The starting design was a 78-residue helical minibinder modelled against a MarR-family DNA-binding transcriptional regulator from Pseudomonadota.

Target sequence: METLAFSLMDVASLLEKRFDRSLSAVRGVSLGEYRLLRSLSAFPQARATRVDLARAVGLTPSAVTRALKPLEKLGFVTTEKSDRDARQSLAKLAPAGETLLSDAAGVVADVAAGLPQTTVTVEQLDALYRGLGGQSRQKSEVAA

Starting design: SNKEEERDKLQDLLYEINLEDLNTTAEYFQEIAQVRKNSKDPEAAERKIEELRAQLAAKQEKFAKKKAVVEEKLAALQ

In silico complex, binder last:
């Protein structure tokens, strides 16, 4: 398991570098920032607490807060107070963030299309993700 | 409360449908990019891409119907 884990980390780093190069050149954002905004867009009304967003992307709430700061400065995300609980702070995808996601989708697809073929499947990776405590992201996982 | 539990379940379901929709769209965008990159026959490539876009549109319509049902249930819990 040690060799497998380090190999996965190395592959992830190479993938991140390849996507970051293209995204940075076109939109000035990292893959991590893109993926965070993409996850936020999936929440109802594109709004989420930092705890819920952290759970969705496999980060701590403090890591999400740190990642959101530059995105707020750039106008991709805003912060709102919950109407039901003034202690809750909600991150919301701003119109500029929606535009970024739309514009970046083609860049991401082009990079993905240029990757070498592999026998590794999404299903195999999802099984590992869940075994490590990740939340559901499989297409077929809809609550009955 | 039962209303709060049901609202949470419906919001989770909506999130999962939205994520599946995003992932499906990304898969089709990637396939379209691959066809363009690999093809030496522009007319065959265009035909395949048109096919893929039609398949994506049909899936997006199905997702839209699923989302509408969940959103209607959420509205009823006001």
């Amino acid at each position: 398991m040690e060799t497998l884990a380090f190999s996965l980390m190395d592959v992830a780093s190479l993938l991140e570098k390849r996507f970051d190069r293209s995204l940075s050149a076109v939109r000035g954002v990292s893959l991590g920032e893109y993926r965070l905004l993409r996850s936020l867009s999936a929440f109802p009304q594109a709004r989420a607490t930092r705890v819920d967003l952290a759970r969705a992307v496999g980060l701590t709430p403090s890591a999400v807060t740190r990642a959101l700061k530059p995105l707020e400065k750039l106008g991709f995300v805003t912060t709102e107070k919950s109407d039901r609980d003034a202690r809750q702070s909600l991150a919301k995808l701003a119109p500029a963030g929606e535009t970024l996601l739309s514009d970046a989708a083609g860049v991401v697809a082009d990079v993905a299309a240029g990757l070498p073929q592999t026998t590794v499947t999404v299903e195999q990776l999802d099984a590992l993700y869940r075994g490590l405590g990740g939340q559901s992201r499989q297409k077929s996982e809809v609550a009955a | 409360s039962n209303k709060e539990e049901e609202r949470d379940k419906l919001q989770d379901l909506l999130y999962e449908i939205n994520l599946e929709d995003l992932n499906t769209t990304a898969e089709y965008f990637q396939e379209i990019a691959q066809v363009r990159k690999n093809s030496k026959d522009p007319e065959a490539a265009e035909r395949k891409i048109e096919e893929l876009r039609a398949q994506l549109a049909a899936k997006q319509e199905k997702f839209a119907k699923k989302k509408a049902v969940v959103e209607e249930k959420l509205a009823a819990l006001q």

The binder met the target through its first helix. Binder Q11 and L14 rested on target P44, and binder Y15 lay against target A42 and F43 while hydrogen-bonding to S39. Binder N18 hydrogen-bonded to the backbone of target A42, and both binder N23 and the backbone of L22 bonded to target R38. Further along, binder F29 met target A105, and binder Q30 met target A112 and A113. Binder R7 sat near the similarly charged target R84.

All structures and changes in binding described here were computed, and none was checked by experiment. Substitutions always refer to the binder.

## Variant 1: position 48

K48->R ranked lower than the starting design. The lysine, on the second helix, had no lasting contact with the target, and the arginine variant could not be placed reliably. The contacts did not explain this response to a conservative exchange, and the substitution was dropped.

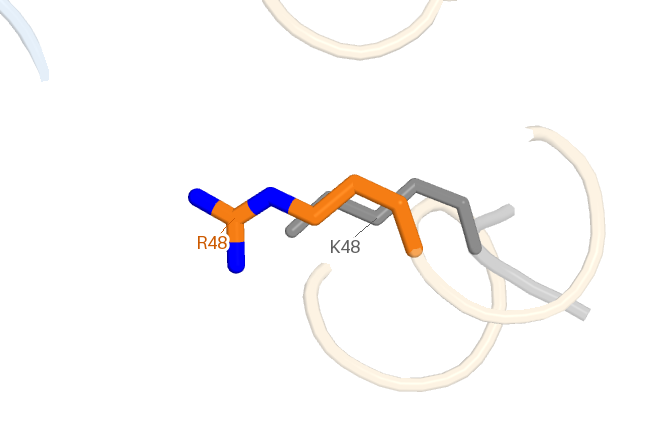
Close-up of K48->R, with the old side chain in gray and the new in orange; target residues, blue in these close-ups, are too distant to appear here. Dashes in these pictures mark polar contacts in a single prediction; the text follows the consensus of the predictions, so the two can differ.

## Variant 2: position 29

F29->D came out ahead in the prediction. The phenylalanine had rested against target A105, whereas the aspartate only grazed target A109. A bulky ring may have fitted poorly against this target helix, with a short, polar side chain easier to accommodate. This variant became the working design.

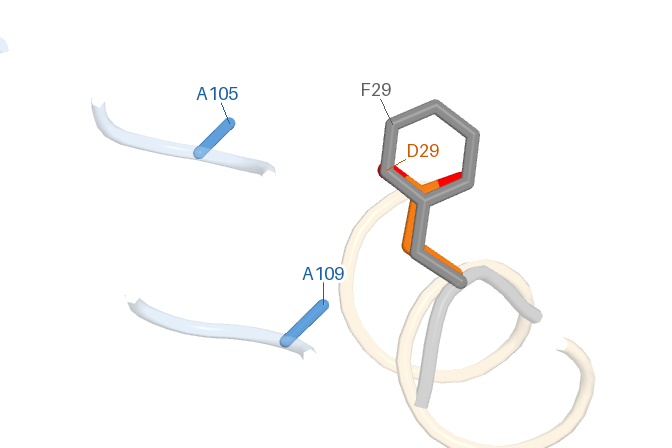
F29->D beside target A105 and A109.

## Variant 3: position 48

K48->R, now made alongside D29, left the ranking about the same. Neither side chain engaged the target consistently, so its earlier cost appeared to depend on the surrounding design. K48 stayed.

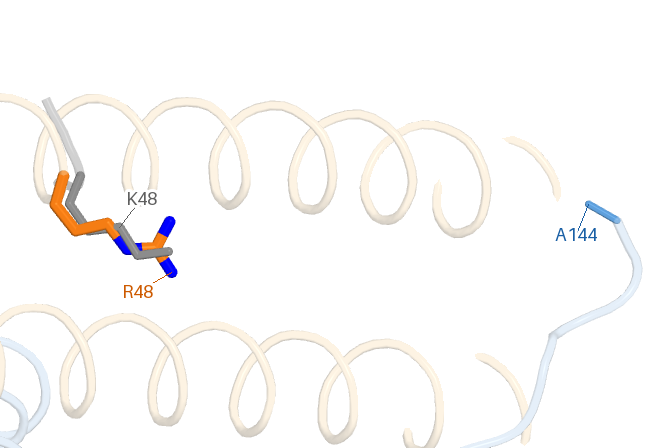
K48->R with target A144.

## Variant 4: positions 4, 20, 24 and 37

Together, E4->K, E20->V, T24->I and K37->D fell far behind in the prediction. Binder E4 and T24 had been largely free of the target, while E20 had brushed target K139 and K37 had brushed target A113 and G114. The variant had no dependable binding pose and was discarded. It reversed two charges and added hydrophobic side chains, but no single change could be blamed.

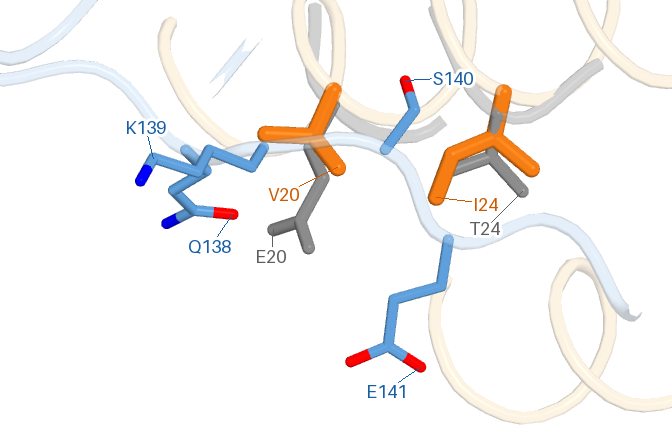
E20->V and T24->I, laid onto the earlier design's pose, near target Q138, K139, S140 and E141.

## Variant 5: positions 4, 20, 26 and 30

The combination of E4->H, E20->D, A26->S and Q30->D ranked far lower and was not kept. Its position on the target was uncertain. Binder E4, E20 and A26 had made little or no contact, but Q30 had lain against target A112 and A113. A charged aspartate would plausibly suit those methyl groups poorly, although its effect was not isolated.

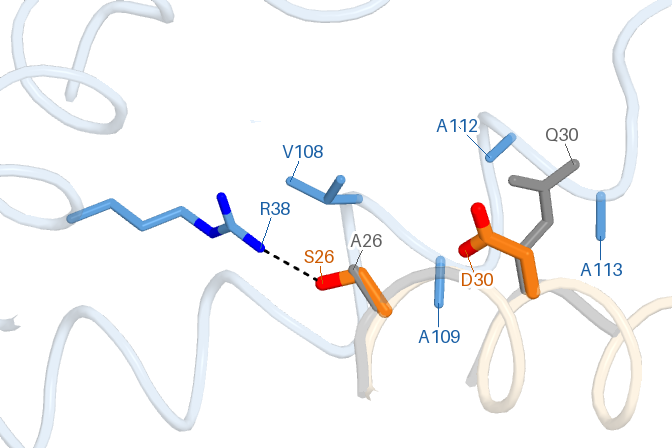
Q30->D and A26->S with target R38, V108, A109, A112 and A113.

## Variant 6: position 26

With A26->I, the design ranked far lower. The alanine had only skimmed target R38. The isoleucine reached target A105, but the hydrogen bond from the backbone of binder L22 to target R38 disappeared. Isoleucine branches right next to the backbone, and that shape may have disturbed the fit around R38. The working design kept A26.

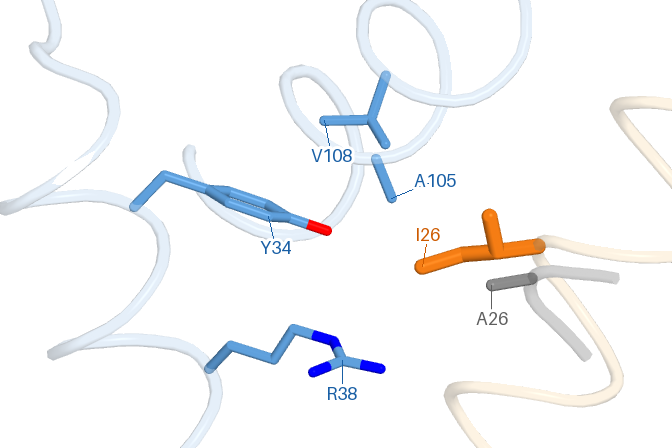
A26->I among target Y34, R38, A105 and V108.

## Variant 7: position 20

E20->K came out roughly level in the prediction. A faint contact with target K139 gave way to packing against target Q138. Binder T24 also gained contact with target E141, and binder E27 hydrogen-bonded to that residue's backbone. These additions near the target's C-terminus brought no predicted advantage, perhaps because that stretch is flexible, and E20 was retained.

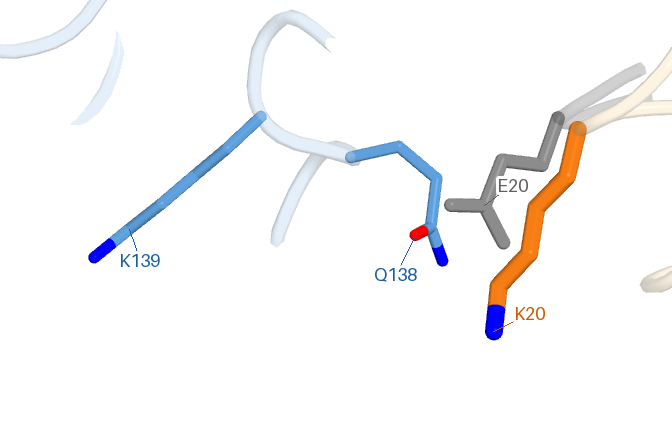
E20->K next to target Q138 and K139.

## Variant 8: positions 8, 23, 29 and 55

D8->W, N23->M, D29->W and Q55->Y together ranked far below the working design. The set removed the side chains behind binder D8's salt bridge to target R84 and binder N23's hydrogen bond to target R38. It also returned an aromatic ring to position 29, near target A109, while Q55 had been clear of the interface. No reliable pose emerged, so the causes could not be separated, and all four were dropped.

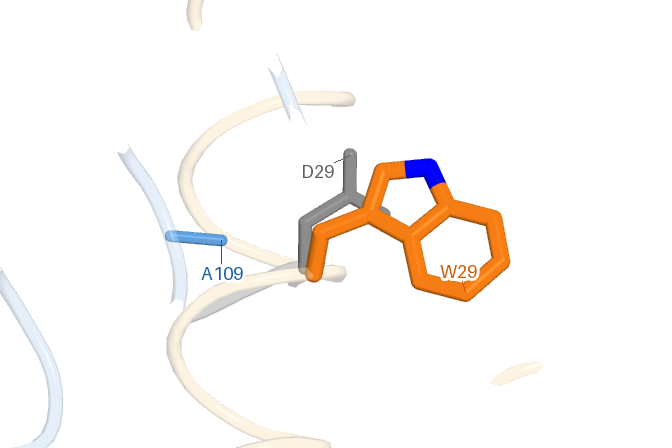
D29->W, laid onto the earlier design's pose, beside target A109.

## Variant 9: position 23

N23->E came out behind in the prediction. The asparagine had hydrogen-bonded to target R38, whereas the glutamate hardly reached it. Although an acid might be expected to pair with arginine, the length and geometry of the amide apparently mattered more than opposite charge. N23 remained.

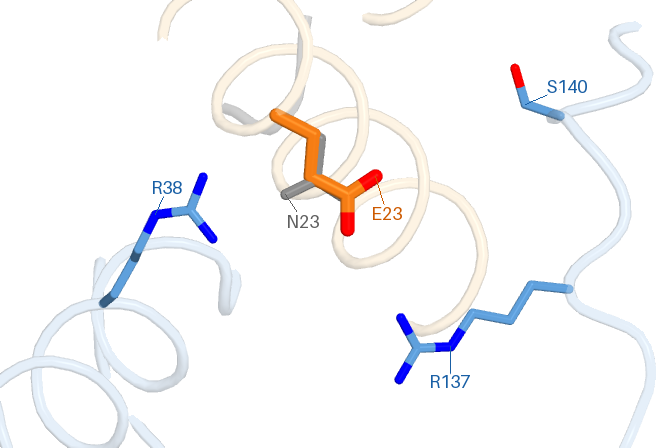
N23->E with target R38, R137 and S140.

## Variant 10: position 8

D8->E made no appreciable difference to the ranking. The aspartate had formed a salt bridge with target R84, and the longer glutamate held no consistent contact. The bridge therefore seemed to contribute little, as is common for ion pairs exposed to solvent. The substitution was not adopted.

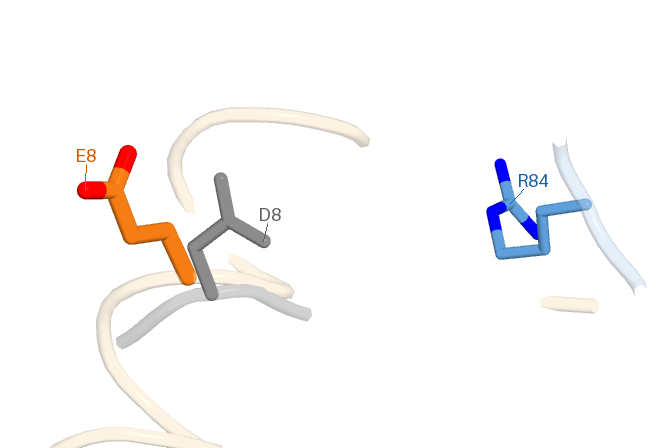
D8->E near target R84.

## Variant 11: position 30

Q30->I ranked higher. The glutamine had lain against target A112 and A113; the isoleucine kept those contacts and added target A109 as the binder shifted its pose. These alanines form a nonpolar patch on a target helix, which a hydrophobic side chain probably covered better than a polar one. The working design now carried D29 and I30.

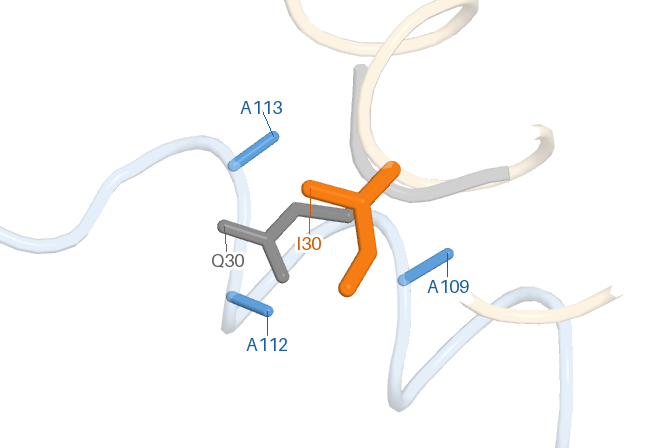
Q30->I against target A109, A112 and A113.

## Variant 12: position 60

The ranking was essentially unchanged by Q60->K. This second-helix position stayed off the target with either residue, leaving the added charge without a partner there. Q60 was kept.

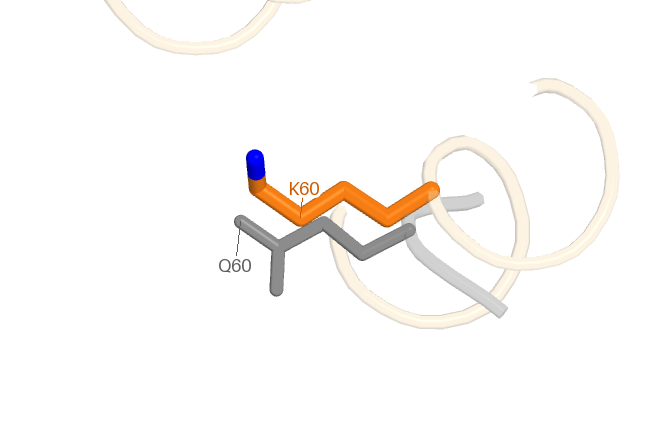
Q60->K, with no target residue near enough to be drawn.

## Variant 13: position 12

D12->K ranked about even with the working design. Although on the binding helix, neither residue made a persistent contact with the target, which probably explained the tolerance of a charge reversal. The working design did not change.

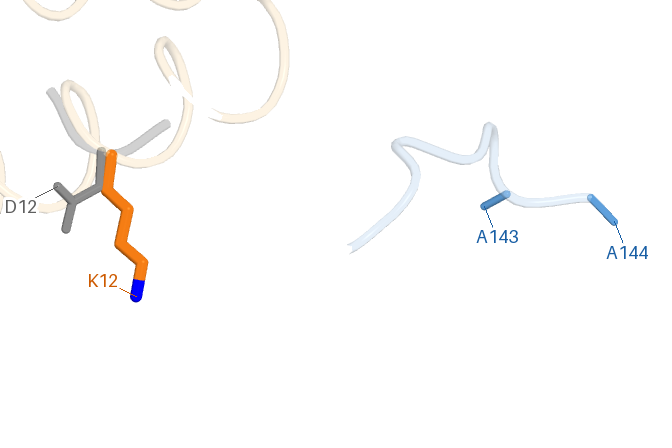
D12->K with target A143 and A144.

## Variant 14: position 37

K37->R came out neither ahead nor behind in the prediction. The lysine had lightly touched target A113 and G114, and the arginine settled more firmly against A113. Closer contact from a charged side chain at this edge of the alanine patch seemed to add little, and K37 stayed.

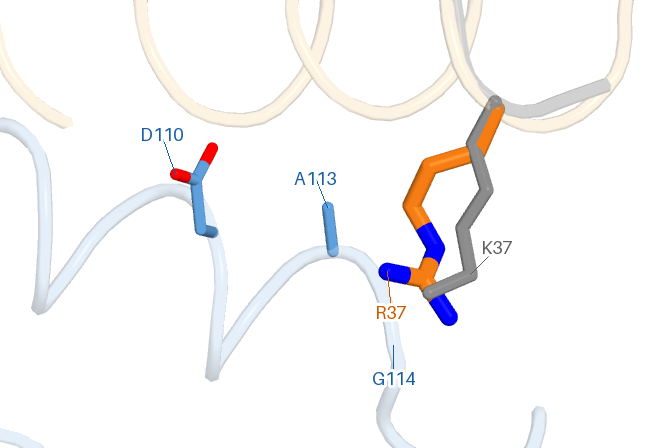
K37->R near target D110, A113 and G114.

## Variant 15: position 67

K67->R ranked much the same. The exchange preserved the charge at a second-helix site that engaged the target neither before nor after. It was not carried forward.

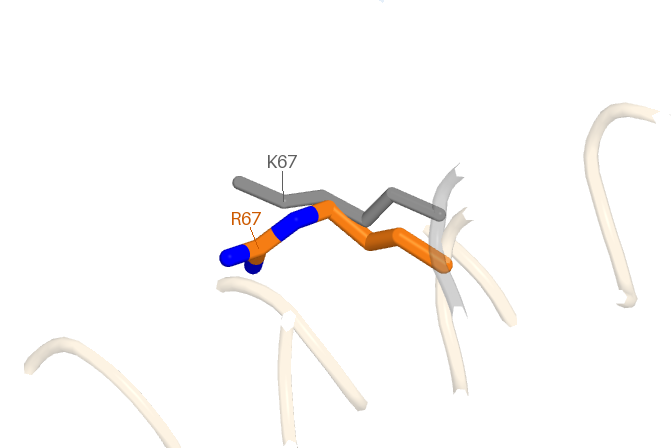
K67->R, with no target residue within drawing range.

## Variant 16: positions 12, 19, 26 and 48

D12->K, L19->I, A26->L and K48->R together came out ahead in the prediction. Binder L19 had glanced off target R38, A42 and E141, whereas I19 sat firmly against A42. Binder L26 exchanged the alanine's marginal contact with target R38 for packing against target V108 and A109, and the pose shifted.

Binder K12 and R48 stayed off the target, and each had been neutral when last tested alone. The gain therefore probably arose at position 19, position 26 or both, though neither substitution was isolated. Leucine branches farther from the backbone than isoleucine, which may explain why it was accommodated at 26, but the surrounding sequence had also changed since variant 6. All four substitutions entered the working design.

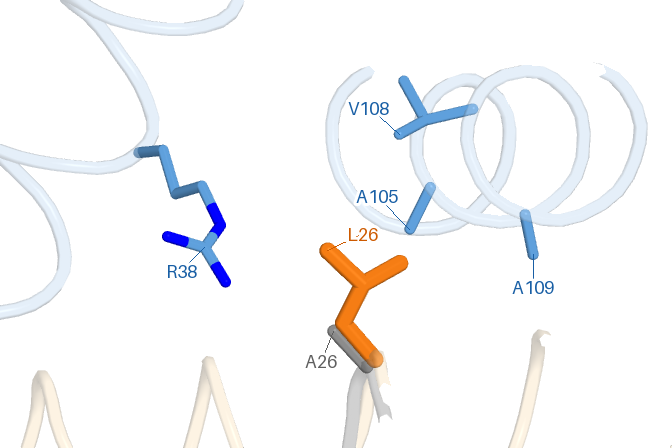
A26->L among target R38, A105, V108 and A109.

## Variant 17: positions 15, 16, 29 and 33

Y15->F, E16->K, D29->E and A33->E together came out far behind in the prediction. Phenylalanine lacks the hydroxyl with which binder Y15 could hydrogen-bond to target S39. The other contacts had been slight: binder E16 with target Q138, D29 with target A109, and A33 with target A109, D110 and A113. Losing the hydroxyl or bringing a glutamate near target D110 could have been costly, but the variant could not be positioned with confidence and neither idea was tested alone. It was discarded.

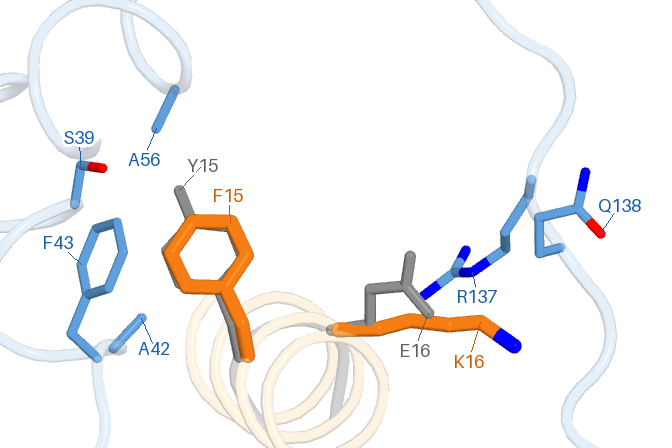
Y15->F and E16->K, laid onto the earlier design's pose, with target S39, A42, F43, A56, R137 and Q138.

## The final design

Variant 16 was the best overall, carrying D12->K, L19->I, A26->L, F29->D, Q30->I and K48->R. It ranked far higher than the starting design, and its interface was predicted with confidence.

Final design: SNKEEERDKLQKLLYEINIEDLNTTLEYDIEIAQVRKNSKDPEAAERRIEELRAQLAAKQEKFAKKKAVVEEKLAALQ

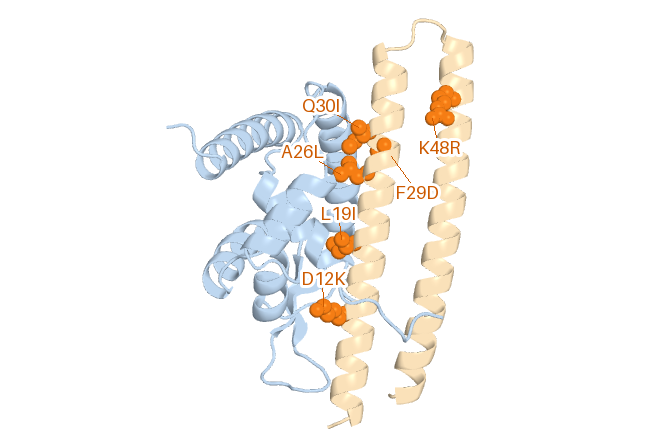
The whole final complex, with the target in pale blue, the binder in pale orange and side chains that differ from the start as orange spheres.

## What the target wants from a binder

The predictions favored a single helix spanning two neighboring patches. At the first, binder Q11 and L14 covered target P44, while Y15, N18 and I19 gathered around target A42. Hydrogen bonds ran from binder Y15 to target S39, from N18 to the target A42 backbone, and from N23 and the L22 backbone to target R38. Of these residues, only N23 was replaced alone, and its amide was preferred to glutamate.

At the second patch, formed by target V108, A109, A112 and A113, the predictions favored aliphatic side chains: isoleucine at binder position 30 and, on less direct evidence, leucine at 26. The short aspartate was preferred to phenylalanine at 29.

The predictions argued against isoleucine at 26, aromatic bulk at 29 and changes that cost hydrogen bonds to target R38. They were largely indifferent to the salt bridge with target R84, extra contacts with the target's C-terminal stretch, and the charge changes tried at binder positions 12 and 60.